The starting design is a 65-residue minibinder whose two helices lie against a SnoaL-like domain-containing protein from Spiroplasma.

Target: MQDKKVISNFYEAFKVGDYKKMVSIYSPKVKFQDPTFGELNYEEVKAMWTMLVSTRETSKFEVNFTVEEKNERIVVIWKATYLFSPNKRRVVNIVTSKMETENGLIIKHVDSFNFKRWAKQAVGFAGALFGNAKWFQNKVKSGAREKLFAYMEQTKAV

Starting binder: MIFYYALDIIILAAILRDAARRLARRGDGGDDGDDDAEEMFEAMFRDAFPNADKSEYDALRRLLR

In silico complex, binder last:
Amino acid sequence: MQDKKVISNFYEAFKVGDYKKMVSIYSPKVKFQDPTFGELNYEEVKAMWTMLVSTRETSKFEVNFTVEEKNERIVVIWKATYLFSPNKRRVVNIVTSKMETENGLIIKHVDSFNFKRWAKQAVGFAGALFGNAKWFQNKVKSGAREKLFAYMEQTKAV
Amino acid sequence: MIFYYALDIIILAAILRDAARRLARRGDGGDDGDDDAEEMFEAMFRDAFPNADKSEYDALRRLLR
């Protein structure tokens, strides 16, 4: 099965803001991990993309990507340009996604990026000073997770 | 949407306050760490939120105390 096509479809949907298509490509058994949100299960990762991508008109995000297969692994390099929600600072983030599929669905999705580089853009000189500090990264992760879980509770109650 | 943004601002501001306190505890030559931390927080906040006015800053300070 050509898993590059499945992964390309995910990031093409991301480019046009079709978060419903994006989340339809995840397996219910998916394991997701990234530096901002940490480890997320199926329901959490679906909510994360819905929350982030539904703000496309206000965040003005743009996405460009390339999909490579190296040693039977799918690696995506993607660039996201957007306005960071709390302060409207412009961010250009370059992310590496390492992905695994099973039966045409994503079962593993690991993102990585230069955290200090992101933090300097998003937060300013505090990010430049502390962007590589574990306490700072943990505070950002804790805050992002709190926001996600509040979003999930709000949408569940409705 | 407005509620969503306010929650984001509070979280980021709390992170900046913590950063300012950590930097003030490392401060060179100062004995008044609380005053240094407040000064450092204002500087970090102004840099992170360049378009926020004084009333927004003051309201957020009160909320974080």

The binder's first helix lays Leu12, Ile15, Ala19 and Leu23 along a greasy target surface that includes Val123, Phe130, Trp135, Phe136 and Val140. On the second helix, Met44 and Asp47 meet target Phe125, while Asp47 and Ala48 hydrogen-bond to the target's Asn87–Arg89 segment. Every structure and outcome here is a model's prediction, not a laboratory measurement.

## Variant 1: Changes across both helices

Tyr5Gln, Leu12Trp, Met44Thr and Asp47Leu make the design far less likely to bind, by the model. It cannot be placed reliably, so only the old contacts offer clues. Leu12 sits against target Pro86 and Val123, where tryptophan may be too bulky, and leucine cannot reproduce Asp47's salt bridge to target Arg89.

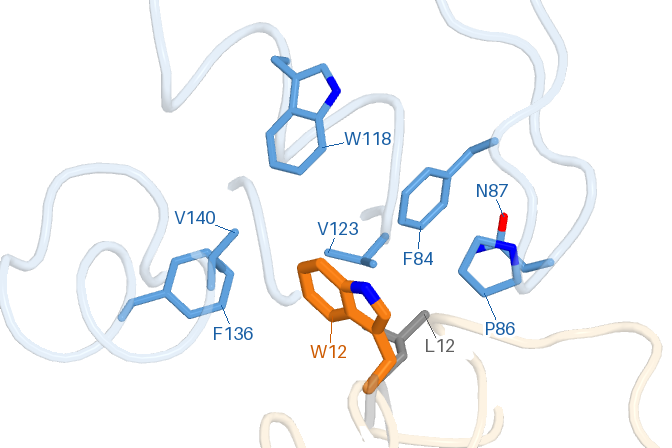
Leu12Trp, with the old side chain in gray, the new one in orange, and target residues including Pro86 and Val123 in blue. In every panel, a dashed line is a polar contact in that particular model; some don't hold up in repeat predictions, and the text doesn't count them.

## Variant 2: Positions 4, 8 and 12

With Tyr4Leu, Asp8Ser and Leu12His, the design ranks far lower than the start, and its pose is uncertain. Tyr4 and Asp8 originally only graze the target, so suspicion falls on putting polar histidine at Leu12's hydrophobic contact, although that swap is not tested alone.

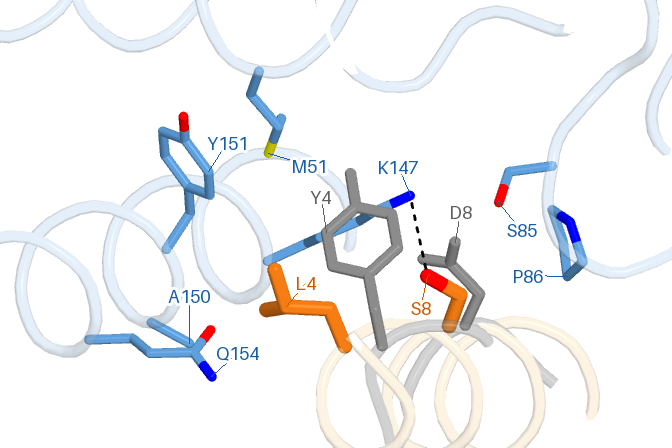
Tyr4Leu and Asp8Ser, with target Ser85, Pro86 and Lys147.

## Variant 3: Along the first helix

Asp8His, Ile11Asp and Leu16Phe lower the predicted affinity. Phe16 fits more closely against target Val123 and Ala126 than leucine did, but His8 finds no lasting partner and Asp11 only brushes target Gly143. Glycine leaves a helix's backbone exposed, and isoleucine probably covers it better than a short, charged side chain.

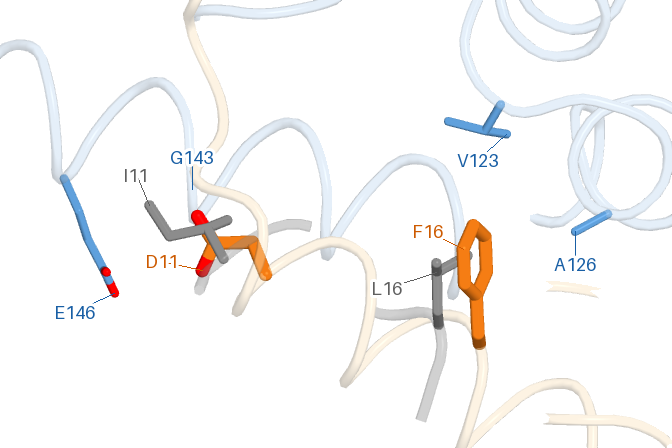
Leu16Phe and Ile11Asp, with target Val123, Ala126, Gly143 and Glu146.

## Variant 4: Valines, lysine and tryptophan

The combination of Tyr4Val, Asp8Lys, Leu12Trp and Phe49Val is strongly disfavored by the calculation, which yields no dependable pose. In the start, Leu12 and Phe49 both lean on target Pro86. Enlarging one while shrinking the other may spoil that fit, and Lys8 could repel target Lys147.

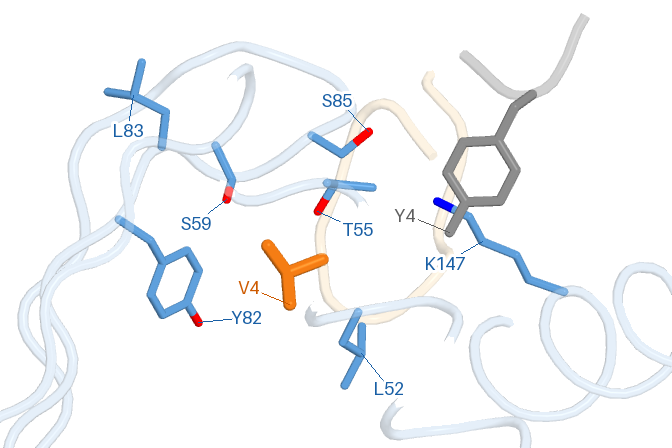
Tyr4Val, laid onto the earlier design's pose, with target Thr55, Leu83 and Ser85.

## Variant 5: Exchanging hydrophobic shapes

Leu12Phe, Ala19Met and Phe49Leu together rank lower than the start. Phe12 adds target Phe84 to its contacts, and Met19 adds target Val123, Ala126 and Phe136. However, Leu49 lets go of target Pro86, and Ala48 loses its backbone hydrogen bond to target Arg89. The extra packing may not repay those losses.

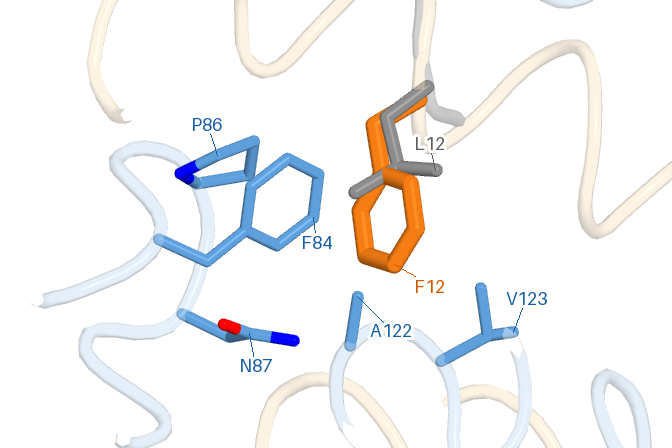
Leu12Phe, with target Phe84, Pro86 and Val123.

## Variant 6: Positions 12, 44 and 48

Leu12Phe returns with Met44Asp and Ala48Ser, and the set is predicted to be very harmful. The model settles on no clear arrangement. One plausible cause is the charge on Asp44, which replaces a methionine nestled against the target's nonpolar Phe125 and Ala126.

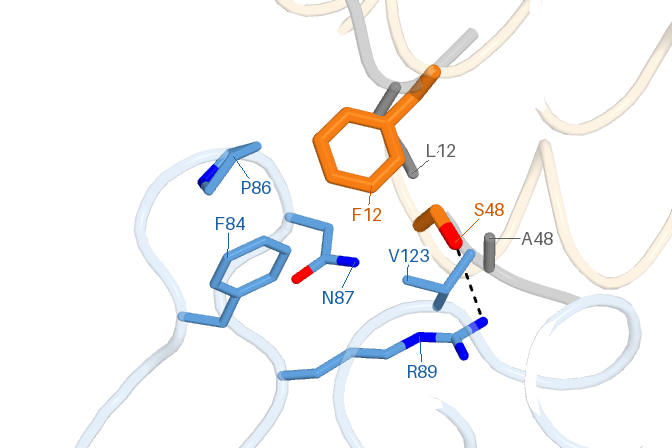
Leu12Phe and Ala48Ser, with target Pro86, Asn87, Arg89 and Val123.

## Variant 7: Two tyrosines and an alanine

Tyr4Asp, Tyr5Leu and Ala43Phe are predicted to be harmless but bring no clear gain, so the start remains the current lead. Asp4 rests against target Ser85, position 5 moves from that serine to target Thr55, and Phe43 reaches target Phe125. Leu12 slips off target Pro86, so gains and losses may cancel.

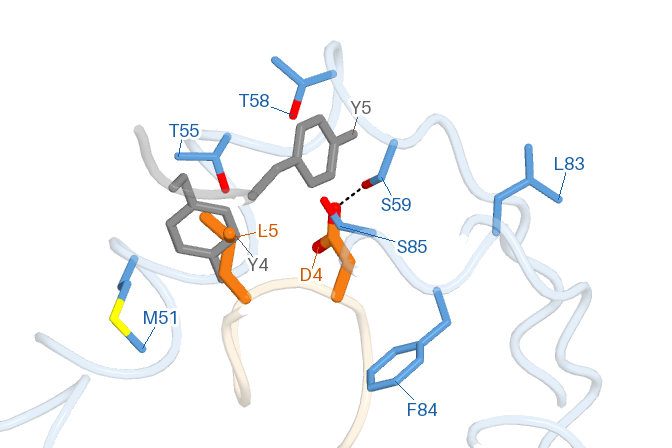
Tyr4Asp and Tyr5Leu, with target Thr55 and Ser85 and the old binder laid onto the new pose.

## Variant 8: Positions 9, 22 and 47

After Ile9Tyr, Arg22Met and Asp47Trp, predicted affinity is far lower and no trustworthy pose emerges. The original Asp47 pairs with target Arg89 and hydrogen-bonds to the backbone of target Phe125, a role tryptophan is poorly suited to fill. The other swaps may disturb packing at target Pro86 and Trp135.

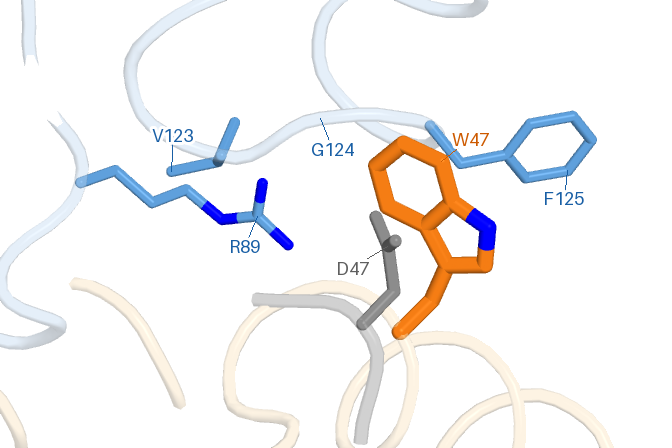
Asp47Trp, with target Arg89, Val123, Gly124 and Phe125.

## Variant 9: The N-terminus and first helix

Met1His, Phe3Gly, Asp18Glu and Leu23Tyr make the design more likely to bind, by the model, and all four are carried forward in the current lead. Where Met1 had no regular partner, His1 hydrogen-bonds to target Asp34 and Asn93 and lies against target Phe37, Met48 and Trp78. Flexible Gly3 may help it get there.

Tyr23 keeps leucine's contact with target Phe130 and adds target Leu129. Glu18 trades a salt bridge to target Lys139 for packing against target Trp135. No single swap can take the credit.

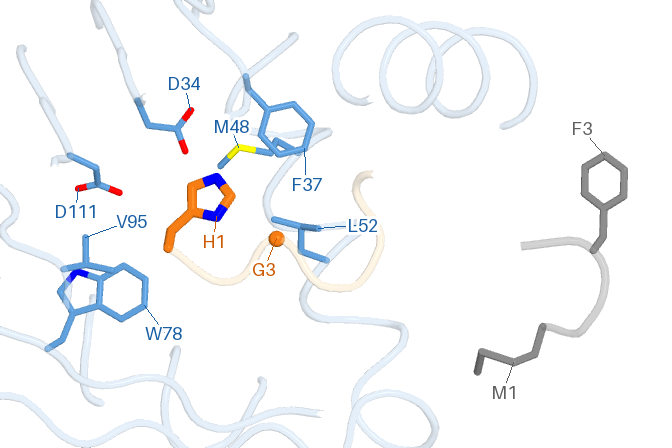
Met1His and Phe3Gly, with target Asp34, Phe37, Met48 and Trp78 and the old binder laid onto the new pose.

## Variant 10: A proline and two histidines

Adding Ala6Pro, Leu7His and Arg22His is favored by the calculation, and this design becomes the current lead. Leu7's packing against target Phe84 and Gly143 gives way to a hydrogen bond from His7 to target Glu146. His22 keeps arginine's contacts with target Phe130 and Trp135, while Pro6 has no consistent contact.

The pose also shifts. Tyr4 meets target Asn87 and Lys88, Asp8 hydrogen-bonds to target Ser85, and His1 leaves target Asp34 and Met48. The gain may reflect this reseating as much as any one side chain.

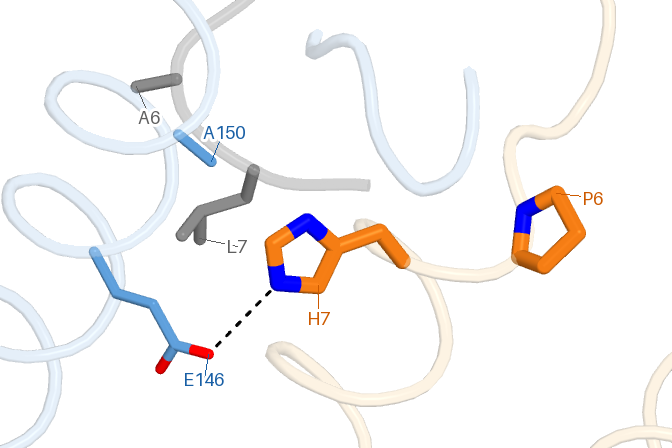
Leu7His and Ala6Pro, with target Glu146 and Ala150 and the old binder laid onto the new pose.

## Variant 11: Positions 2, 40 and 47

Ile2Leu, Met40Tyr and Asp47Glu rank far lower than the current lead. Position 2 stays disengaged, and Tyr40 loses methionine's contact with target Phe125. Glu47 keeps its hydrogen bonds but not the salt bridge to target Arg89, and Ala48's backbone bond to that arginine also goes. Side-chain length seems to matter here even when charge is preserved.

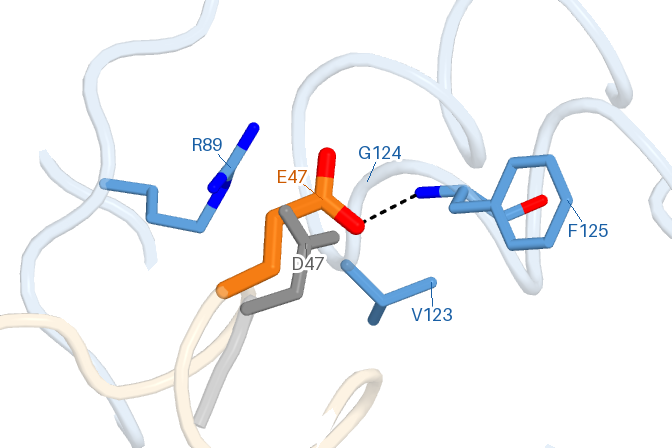
Asp47Glu, with target Arg89, Gly124 and Phe125.

## Variant 12: Polar residues and a glycine

Tyr4Arg, Asp8Asn, Met40Gln and Ala43Gly sharply lower the predicted affinity. Asn8 still hydrogen-bonds to target Ser85 but, being neutral, forfeits the salt bridge to target Lys147. Arg4 comes away from target Asn87 and Lys88, and Gln40 and Gly43 from target Phe125. These losses probably add up.

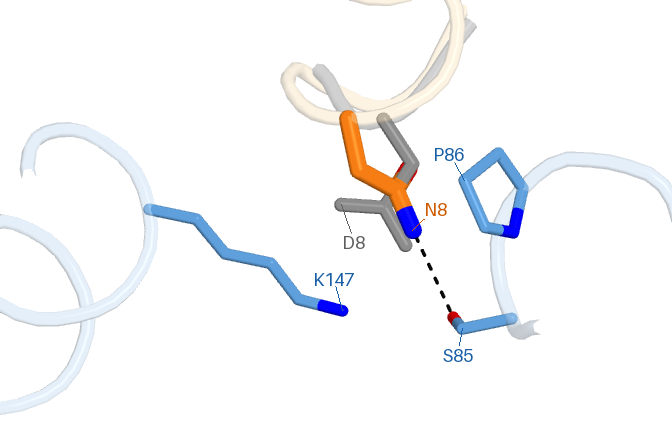
Asp8Asn, with target Ser85, Pro86 and Lys147.

## Variant 13: Facing the aromatic patch

Gly3Arg, Ile15Met, Ala19Phe and Arg26Lys are together predicted to be very harmful. Phe19 reaches beyond target Phe130 to touch target Trp135, Phe136 and Lys139. Around it, Met15 loses target Phe136, Glu18 loses target Trp135, and His22 and Lys26 lose target Phe130. The large ring may be propping its neighbors away from the surface.

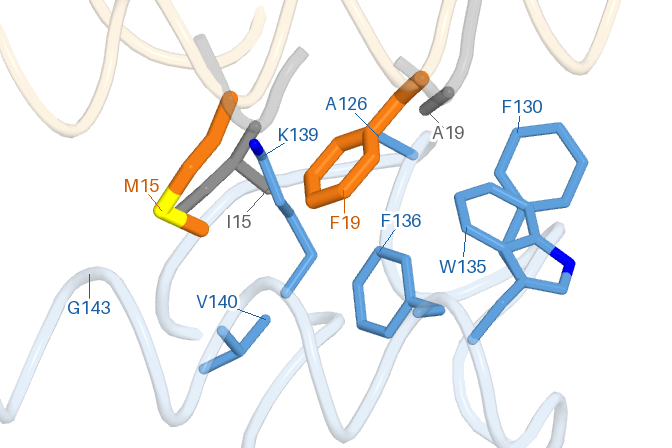
Ala19Phe and Ile15Met, with target Phe130, Trp135, Phe136, Lys139 and Val140.

## Variant 14: Position 19 and the second helix's end

With Ala19Trp, Asp47Leu, Ala48Leu and Phe49Asn, the design is much less likely to bind, by the model, and its placement is unresolved. Tryptophan may crowd target Phe130, where alanine fits. The other swaps rewrite the segment that holds target Asn87 and Arg89, removing its negative charge.

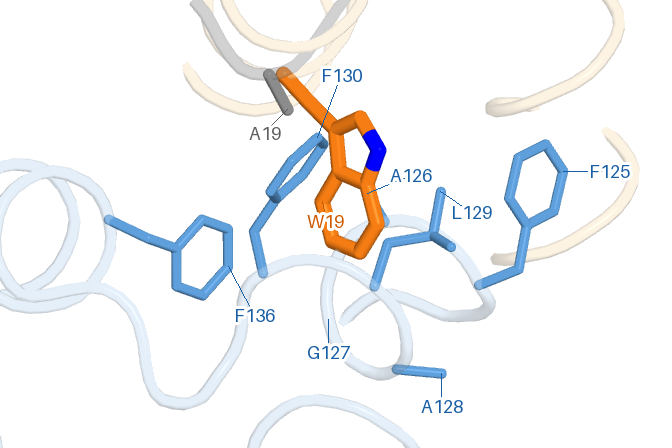
Ala19Trp, laid onto the earlier design's pose, with target Ala126, Phe130 and Phe136.

## Variant 15: Serines and a valine

Gly3Ser, Ala19Val and Ala48Ser are strongly disfavored by the calculation. The local contacts do not explain this: Val19 adds target Trp135 and Phe136, and Ser48 keeps its backbone bonds while gaining hydrogen bonds to target Asn87 and Val123. Farther away, Tyr4 leaves target Asn87 and Lys88, and His7 loses target Glu146. Even a little added bulk may change how the binder sits.

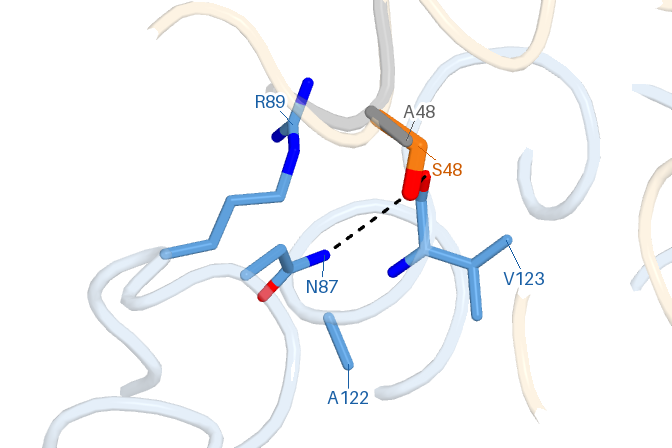
Ala48Ser, with target Asn87, Arg89, Ala122 and Val123.

## Variant 16: Positions 2, 23 and 48

Ile2Ala, Tyr23Phe and Ala48Glu rank far lower than the current lead. Position 2 remains uninvolved, and Phe23 keeps tyrosine's partners while adding target Phe125. Glu48 forms a hydrogen bond to target Asn87 and a salt bridge to target Arg89, but alanine's backbone bonds to both disappear. Tyr4 and Met40 also lose their packing, suggesting that the longer side chain disturbs a close fit.

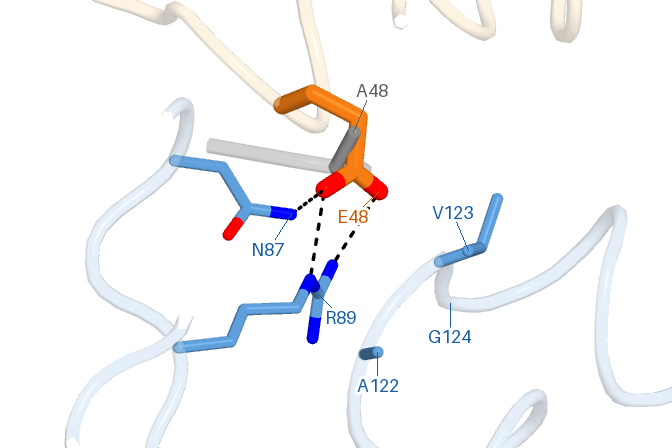
Ala48Glu, with target Asn87, Arg89 and Val123.

## What this target wants

The best design is variant 10, which ranks far higher than the start and has a confidently predicted interface. It carries Met1His, Phe3Gly, Ala6Pro, Leu7His, Asp18Glu, Arg22His and Leu23Tyr.

Final binder: HIGYYPHDIIILAAILREAARHYARRGDGGDDGDDDAEEMFEAMFRDAFPNADKSEYDALRRLLR

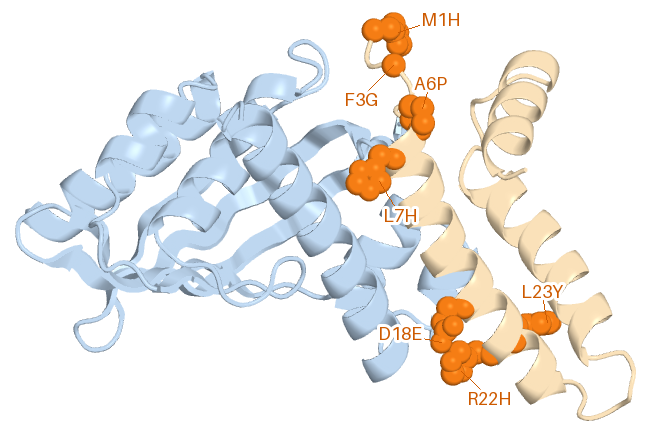
The final complex, with the target in pale blue, the binder in pale orange, and side chains that differ from the start as orange spheres.

Because the swaps come in groups, preferences at single positions are inferences. On the first helix, the predictions favor medium-sized hydrophobic side chains: Ile11 over target Gly143, Leu12 against target Pro86 and Val123, and Ile15 against target Phe136 and Val140. Beyond these, they favor a small Ala19, followed by the rings of His22 and Tyr23 around target Phe130. Near the N-terminus, they favor Tyr4 on target Asn87 and Lys88, His7 hydrogen-bonded to target Glu146, and an acidic Asp8 engaging target Ser85 and Lys147.

On the second helix, the calculation prefers flexible, nonpolar Met40 and Met44 at target Phe125. It also prefers the short, acidic Asp47 at target Arg89 and a small Ala48 whose backbone bonds to target Asn87 and Arg89.

The predictions argue against aromatic residues at binder position 12, anything larger than alanine at 19 or 48, polar replacements at 11, 40 or 44, and giving up Asp8 or Asp47. They favor keeping the whole binder seated over gaining contacts at any one position.